Q: The target is group 10 secretory phospholipase A2: MLLLLLLLLLGPGPGFSEATRRSHVYKRGLLELAGTLDCVGPRSPMAYMNYGCYCGLGGHGEPRDAIDWCCYHHDCCYSRAQDAGCSPKLDRYPWKCMDHHILCGPAENKCQELLCRCDEELAYCLAGTEYHLKYLFFPSILCEKDSPKCN

The starting nanobody, numbered sequentially along its chain, is: QVQLVETGGGLVQAGGSLRLSCAASGRNVKYYPYAWFRQAPGTEREFVALIYIGGVTRYADSVKGRFVISRDNDKNMAYLQMNSLKSEDTAIYYCGASPPITGGPPDDEDYYNYWGQGTQVTVSS

A: All structures and effects on binding here are computed predictions, untested by experiment.

Q: How does the first trial, Asn28→Asp in the binder's CDR1, fare?

A: It comes out behind the starting design in the prediction. Both side chains rest against target Trp69, but aspartate brings a negative charge near target Glu62. Repulsion is the likely cost, and the starting design remains the incumbent.

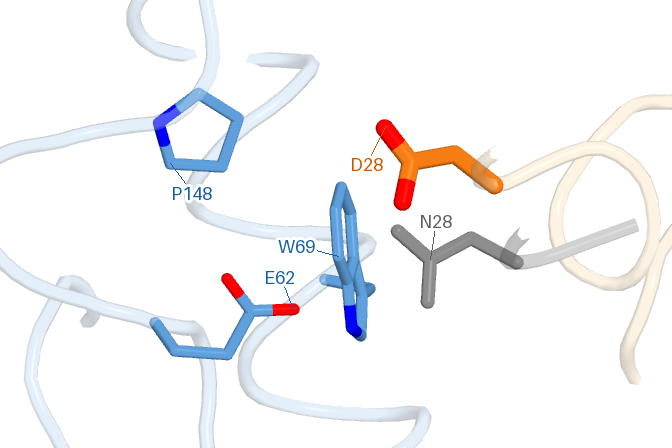
Asn28→Asp is shown with the old side chain gray, the new one orange, and target Glu62, Trp69 and Pro148 blue. Dashes in these pictures mark polar contacts in a single prediction; the discussion ignores those that don't recur across predictions.

Q: What about Tyr31→Met in the same loop?

A: That falls far behind. Tyrosine lies against target Ala66 and Trp69, whereas the methionine variant has no reliable modeled placement. A flexible chain may be a poor substitute for a broad ring against tryptophan.

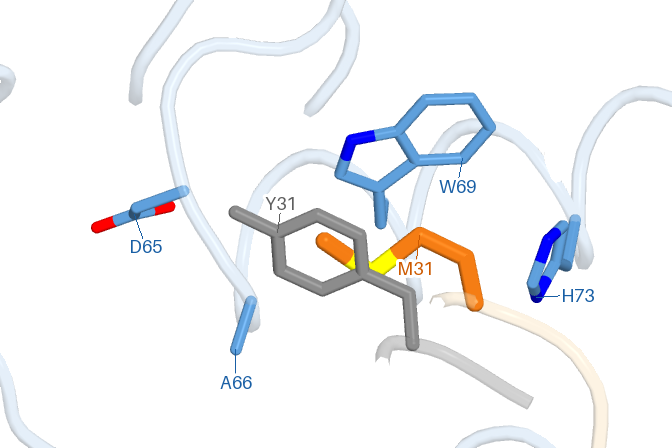
Tyr31→Met appears beside target Asp65, Ala66, Trp69 and His73.

Q: And Pro99→Asn in CDR3?

A: The prediction is about level, so the incumbent stays. Proline contacts target His73; asparagine instead meets target Asn151, while binder Asn28 gains a hydrogen bond to target Glu62. These changes may roughly cancel.

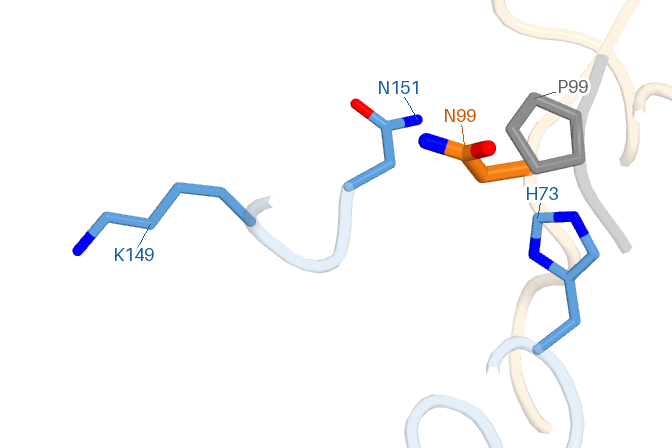
Pro99→Asn is drawn with target His73, Lys149 and Asn151.

Q: What happens when Gly54→Gln and Val56→Trp in CDR2 join Pro99→Ile?

A: Together they come out far behind. In the incumbent, Gly54 skims target Cys125 and the Ala127–Thr129 loop, Val56 contacts target Tyr124 and Ala127, and Pro99 meets target His73. The variant cannot be placed with confidence. Added bulk in CDR2 may crowd the target loop, but no mutation can be blamed individually.

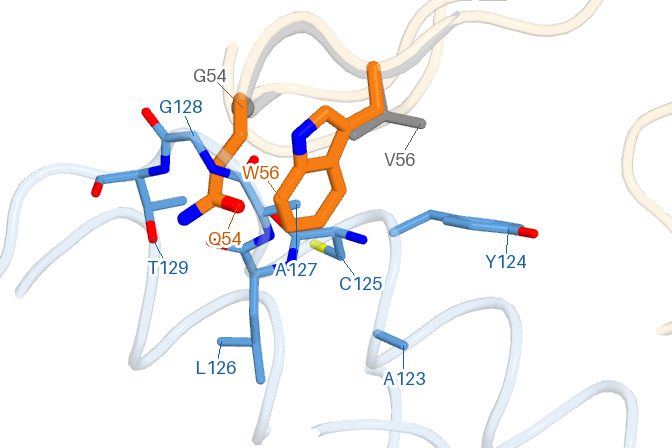
Gly54→Gln and Val56→Trp are laid onto the earlier pose beside target Ala123 through Thr129.

Q: How does Tyr52→Asn in CDR2 compare?

A: It lands far behind the incumbent. Tyrosine sits against target Tyr124 and Cys125, and with asparagine the binding arrangement becomes uncertain. A short polar amide probably cannot cover this helical surface as the ring does.

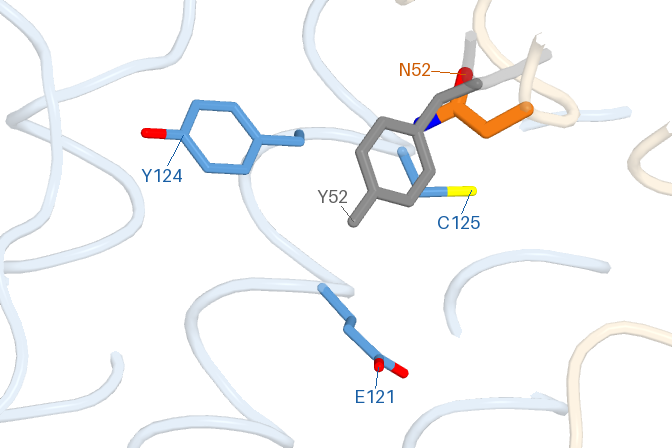
Tyr52→Asn appears with target Glu121, Tyr124 and Cys125.

Q: Back in CDR1, what does Tyr31→Asn do?

A: It comes out behind. Asparagine still touches target Trp69 but loses tyrosine's contact with target Ala66, suggesting that the ring's breadth matters. The contacts do not explain why methionine fares worse still.

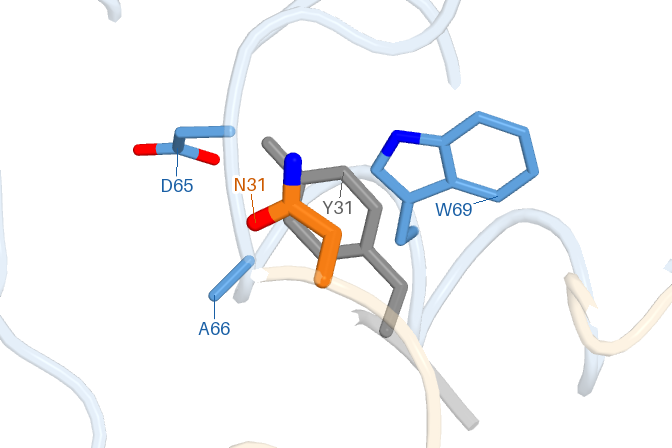
Tyr31→Asn is shown near target Asp65, Ala66 and Trp69.

Q: What about Ile101→Lys in CDR3?

A: This one runs about even and is not kept. Isoleucine contacts target His73, Cys76 and Asn151, while lysine only grazes target Arg80. Why giving up that packing costs so little is unclear from the contacts.

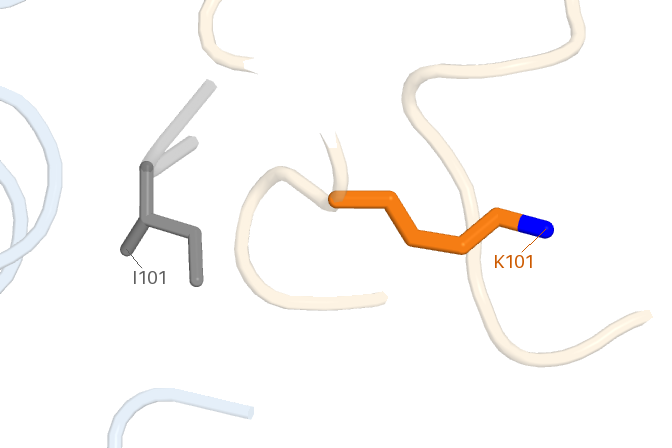
Ile101→Lys is shown with the old binder laid onto the new pose and no target residue close enough to draw.

Q: And Val56→Met in CDR2?

A: The prediction puts it ahead, making it the incumbent. Like valine, methionine rests on target Tyr124 and Ala127, but its longer, flexible chain may fit them more comfortably. Hydrogen bonds also appear elsewhere, from binder Asn28 to target Glu62 and from the binder's Gly103 backbone to target His73, so the benefit need not be local.

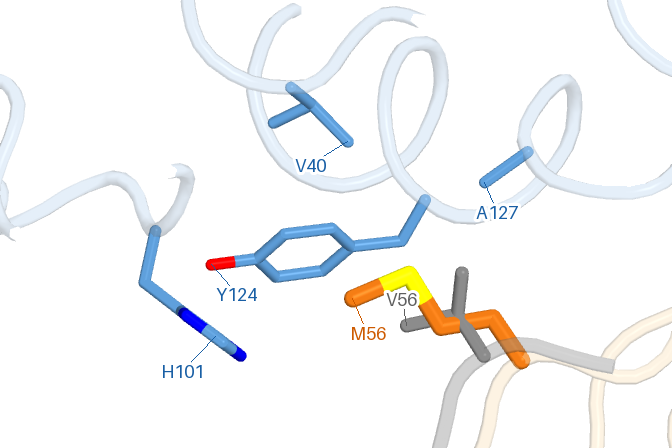
Val56→Met is drawn with target Val40, His101, Tyr124 and Ala127.

Q: With Met56 in place, how does Pro105→Asn in CDR3 fare?

A: It comes out ahead and is carried forward. Proline only brushes target Arg80 and Arg117; asparagine settles against Arg117, and the binder shifts position. Binder Asn28, Pro100 and Ile101 gain contacts with target Trp69, Glu121 and His73, respectively. Meanwhile, target Glu62 loses its links to binder Arg27 and Asn28, and binder Tyr31 leaves target Asp65. Removing proline's backbone constraint may let CDR3 seat differently.

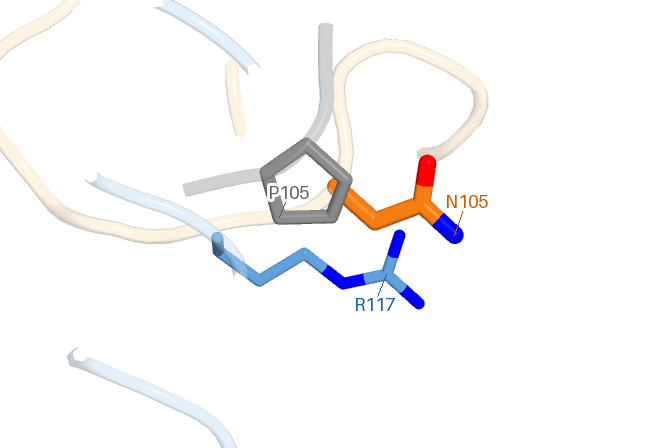
Pro105→Asn appears beside target Arg117, with the old binder laid onto the new pose.

Q: What about Pro33→Lys in CDR1, Met56→His in CDR2 and Gly104→Lys in CDR3 together?

A: The combination moves ahead and becomes the incumbent. Pro33 has no consistent target contact, whereas Lys33 forms a salt bridge with target Glu121. His56 keeps methionine's contact with target Tyr124 but not the one with target His101 seen in the shifted pose. Lys104, like glycine, scarcely reaches target Arg117 and Glu121.

Elsewhere, binder Arg27 regains its salt bridge to target Glu62, and binder Tyr31 and Pro99 regain target Asp65 and His73. Binder Pro100 and Ile101 lose target Glu121 and Cys76, respectively. Lys33's charge pairing is a plausible contributor, but this trial does not isolate it.

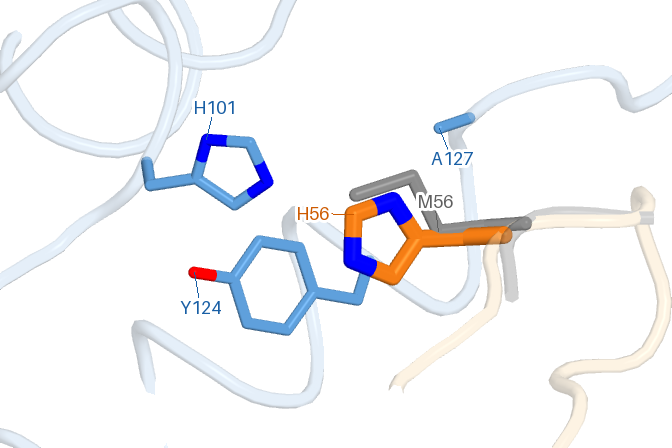
Met56→His is shown with target His101, Tyr124 and Ala127.

Q: How do Tyr31→Phe, His56→Gln and Gly103→Tyr do as a set?

A: They come out far behind. Phe31 retains target Asp65, Ala66 and Trp69, and Gln56 retains target Tyr124. In CDR3, Tyr103 lies against target Arg80, Ala81 and Leu114, but glycine's backbone hydrogen bond to target Glu121 disappears, as do binder Thr102's backbone bonds to Arg80 and Glu121. Binder Pro106 gains packing against Glu121 while binder Tyr111 loses it. A disturbed CDR3 seems likely to contribute, though the other mutations may too.

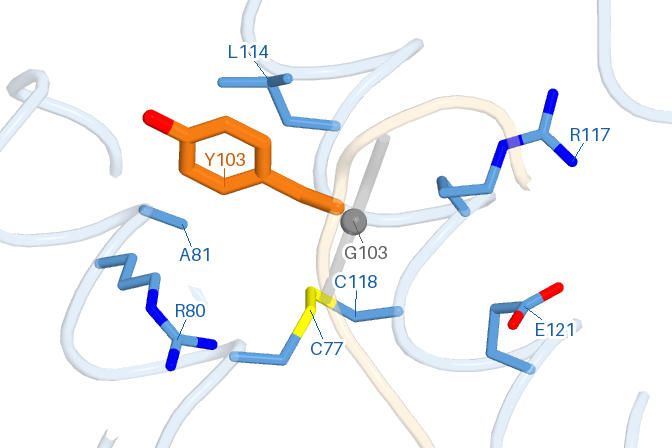
Gly103→Tyr appears among target residues including Arg80, Ala81, Leu114 and Glu121.

Q: What does Gly54→Glu do alone?

A: It drops far behind in the prediction. Glycine lightly touches target Cys125 and the Ala127–Thr129 loop, and with glutamate no dependable pose emerges. There may be too little room for a side chain, or CDR2 may need a backbone shape that glycine adopts most easily.

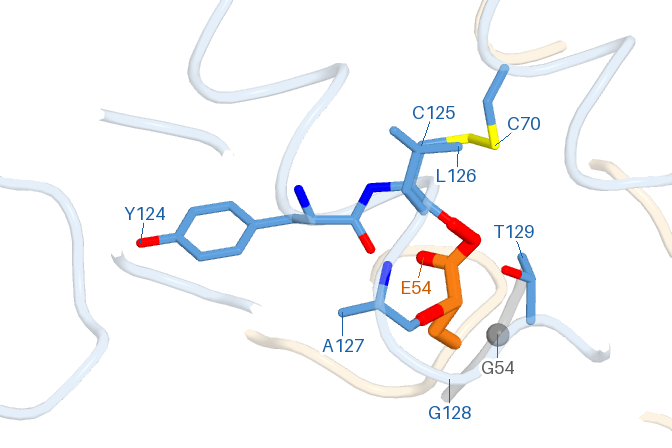
Gly54→Glu is drawn with target Cys70 and Tyr124 through Thr129.

Q: And Thr102→Val in CDR3?

A: This also trails by a wide margin. Threonine's backbone hydrogen bonds to target Arg80 and Glu121 give way to valine's packing against target Cys77 and Arg80. Binder Tyr52 loses both its hydrogen bond and its packing with Glu121, and binder Asn105 leaves target Arg117. Since valine is similar in size, threonine's hydroxyl may help hold the loop in shape.

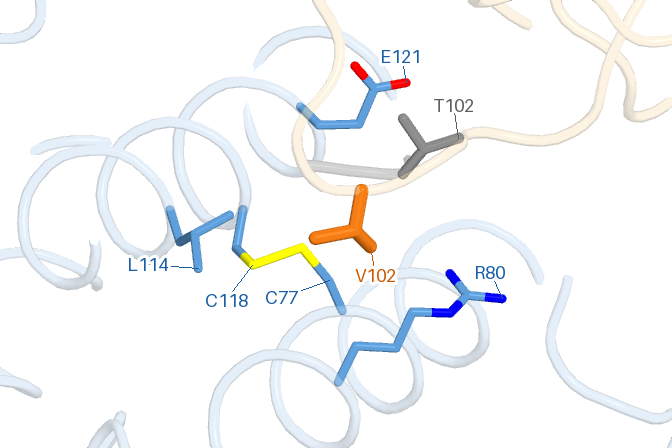
Thr102→Val is shown with target Cys77, Arg80, Leu114, Cys118 and Glu121.

Q: How about Arg58→Lys in CDR2?

A: It is roughly tied, and the incumbent stands. Arg58 forms a salt bridge with target Glu120 in the starting design but now hardly reaches it, and lysine makes no lasting contact. There is apparently little to lose here.

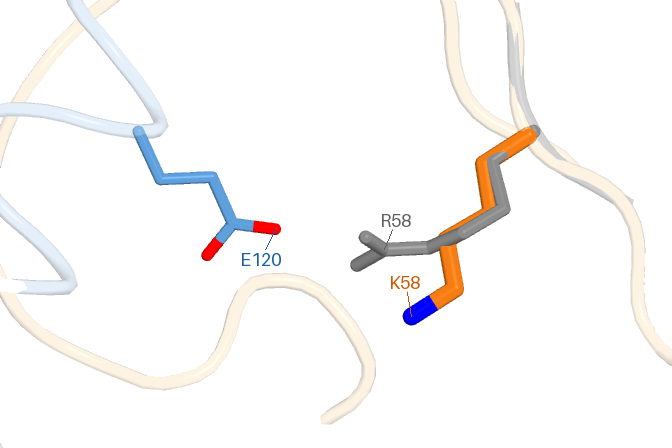
Arg58→Lys appears near target Glu120.

Q: What comes of Gly55→Thr in the same loop?

A: The prediction is essentially unchanged, so glycine stays. Where glycine just grazes target Ala127, threonine makes a backbone-to-backbone hydrogen bond with it and contacts target Gly128. There seems to be room for a side chain, although the added contacts bring no evident advantage.

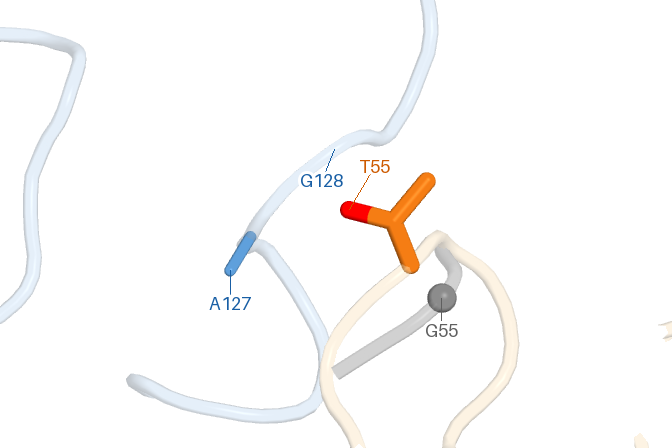
Gly55→Thr is drawn beside target Ala127 and Gly128.

Q: What if CDR2 takes Ile53→Met, Gly54→Ala and His56→Ile together?

A: That variant comes out far behind. Ile53 fits against target Ala66 and Cys125, whereas methionine only skims target Cys70, Cys125 and Thr129. Ala54 meets target Gly128, and Ile56 retains target Tyr124. Binder Tyr31 and Tyr52 lose target Asp65 and Cys125, respectively. Losing isoleucine's branched shape at 53 or adding a methyl at 54 could unseat the loop, but the mutations' effects cannot be separated.

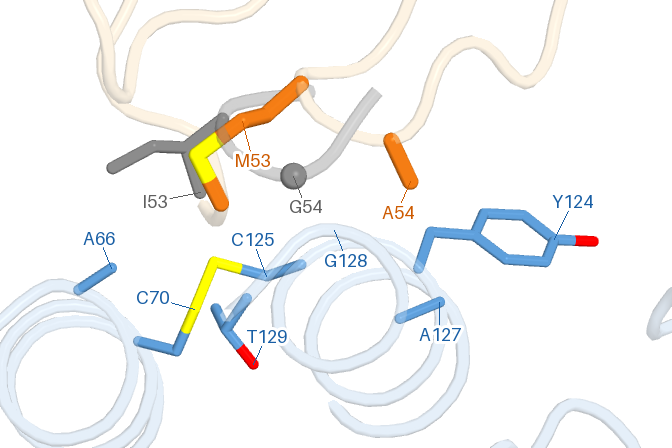
Ile53→Met and Gly54→Ala appear with target residues including Ala66, Cys70, Cys125, Gly128 and Thr129.

Q: How does Gly103→Leu fare on its own?

A: It finishes behind the incumbent. Leucine contacts target Cys77, Arg80, Ala81 and Leu114, and its backbone bonds to target Arg117 instead of Glu121. Binder Pro106 also gains contact with Glu121. However, binder Ile101 and Thr102 lose their backbone hydrogen bonds to Arg80, and Thr102 loses its bond to Glu121. As with tyrosine here, extra packing seems to come at the expense of backbone bonding.

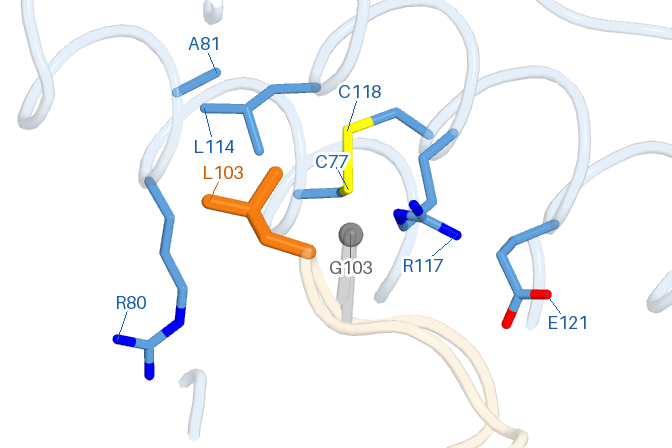
Gly103→Leu is shown among target residues including Cys77, Arg80, Ala81, Leu114, Arg117 and Glu121.

Q: And Tyr31→Trp in CDR1?

A: It comes out about level and is not adopted. Tryptophan preserves tyrosine's contacts with target Asp65, Ala66 and Trp69, although binder Arg27 loses its salt bridge to target Glu62. Alongside the methionine and asparagine results, this suggests a preference for an aromatic ring.

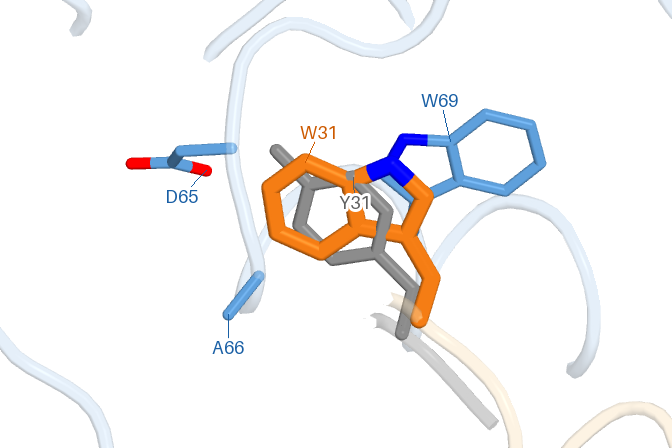
Tyr31→Trp is drawn with target Asp65, Ala66 and Trp69.

Q: Which design is best overall?

A: The incumbent carrying Pro33→Lys, Val56→His, Gly104→Lys and Pro105→Asn comes out far ahead of the start in the prediction, with a confidently modeled interface. Its sequence is: QVQLVETGGGLVQAGGSLRLSCAASGRNVKYYKYAWFRQAPGTEREFVALIYIGGHTRYADSVKGRFVISRDNDKNMAYLQMNSLKSEDTAIYYCGASPPITGKNPDDEDYYNYWGQGTQVTVSS

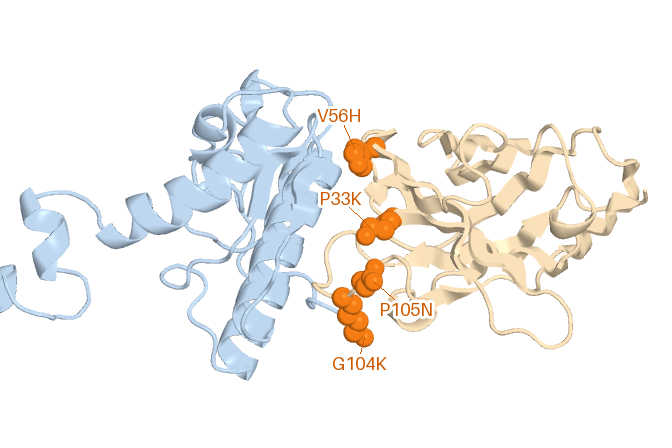
The whole final complex shows the target in pale blue, the binder in pale orange and side chains that differ from the start as orange spheres.

Q: What does this target want from a binder?

A: The predictions favor aromatic rings against its helices: tyrosine or tryptophan at binder position 31 over target Asp65, Ala66 and Trp69, and binder Tyr52 against target Glu121, Tyr124 and Cys125. Binder Ile53 adds hydrophobic packing nearby. Position 56 faces target Tyr124, where methionine improves on valine and histidine works within a favored combination.

They also favor polar partners for target Glu121, supplied by binder Lys33's positive charge and by hydrogen bonds from Tyr52, Tyr111 and the Thr102 and Gly103 backbones. CDR3 does best with threonine at 102, glycine at 103 and asparagine at 105, beside target Arg117. Binder Ile101 nestles between target helices in the final model, although lysine is tolerated there in the starting design. Positions 55, 58 and 99 each accept the single substitution tried, without gain.

The predictions disfavor an acidic residue at binder position 28 near target Glu62, loss of the rings at 31 or 52, and probably any side chain at 54, though only glutamate is tried alone. They also weigh against hydrophobic replacements at 102 or 103 that gain packing but sacrifice CDR3's backbone hydrogen bonds.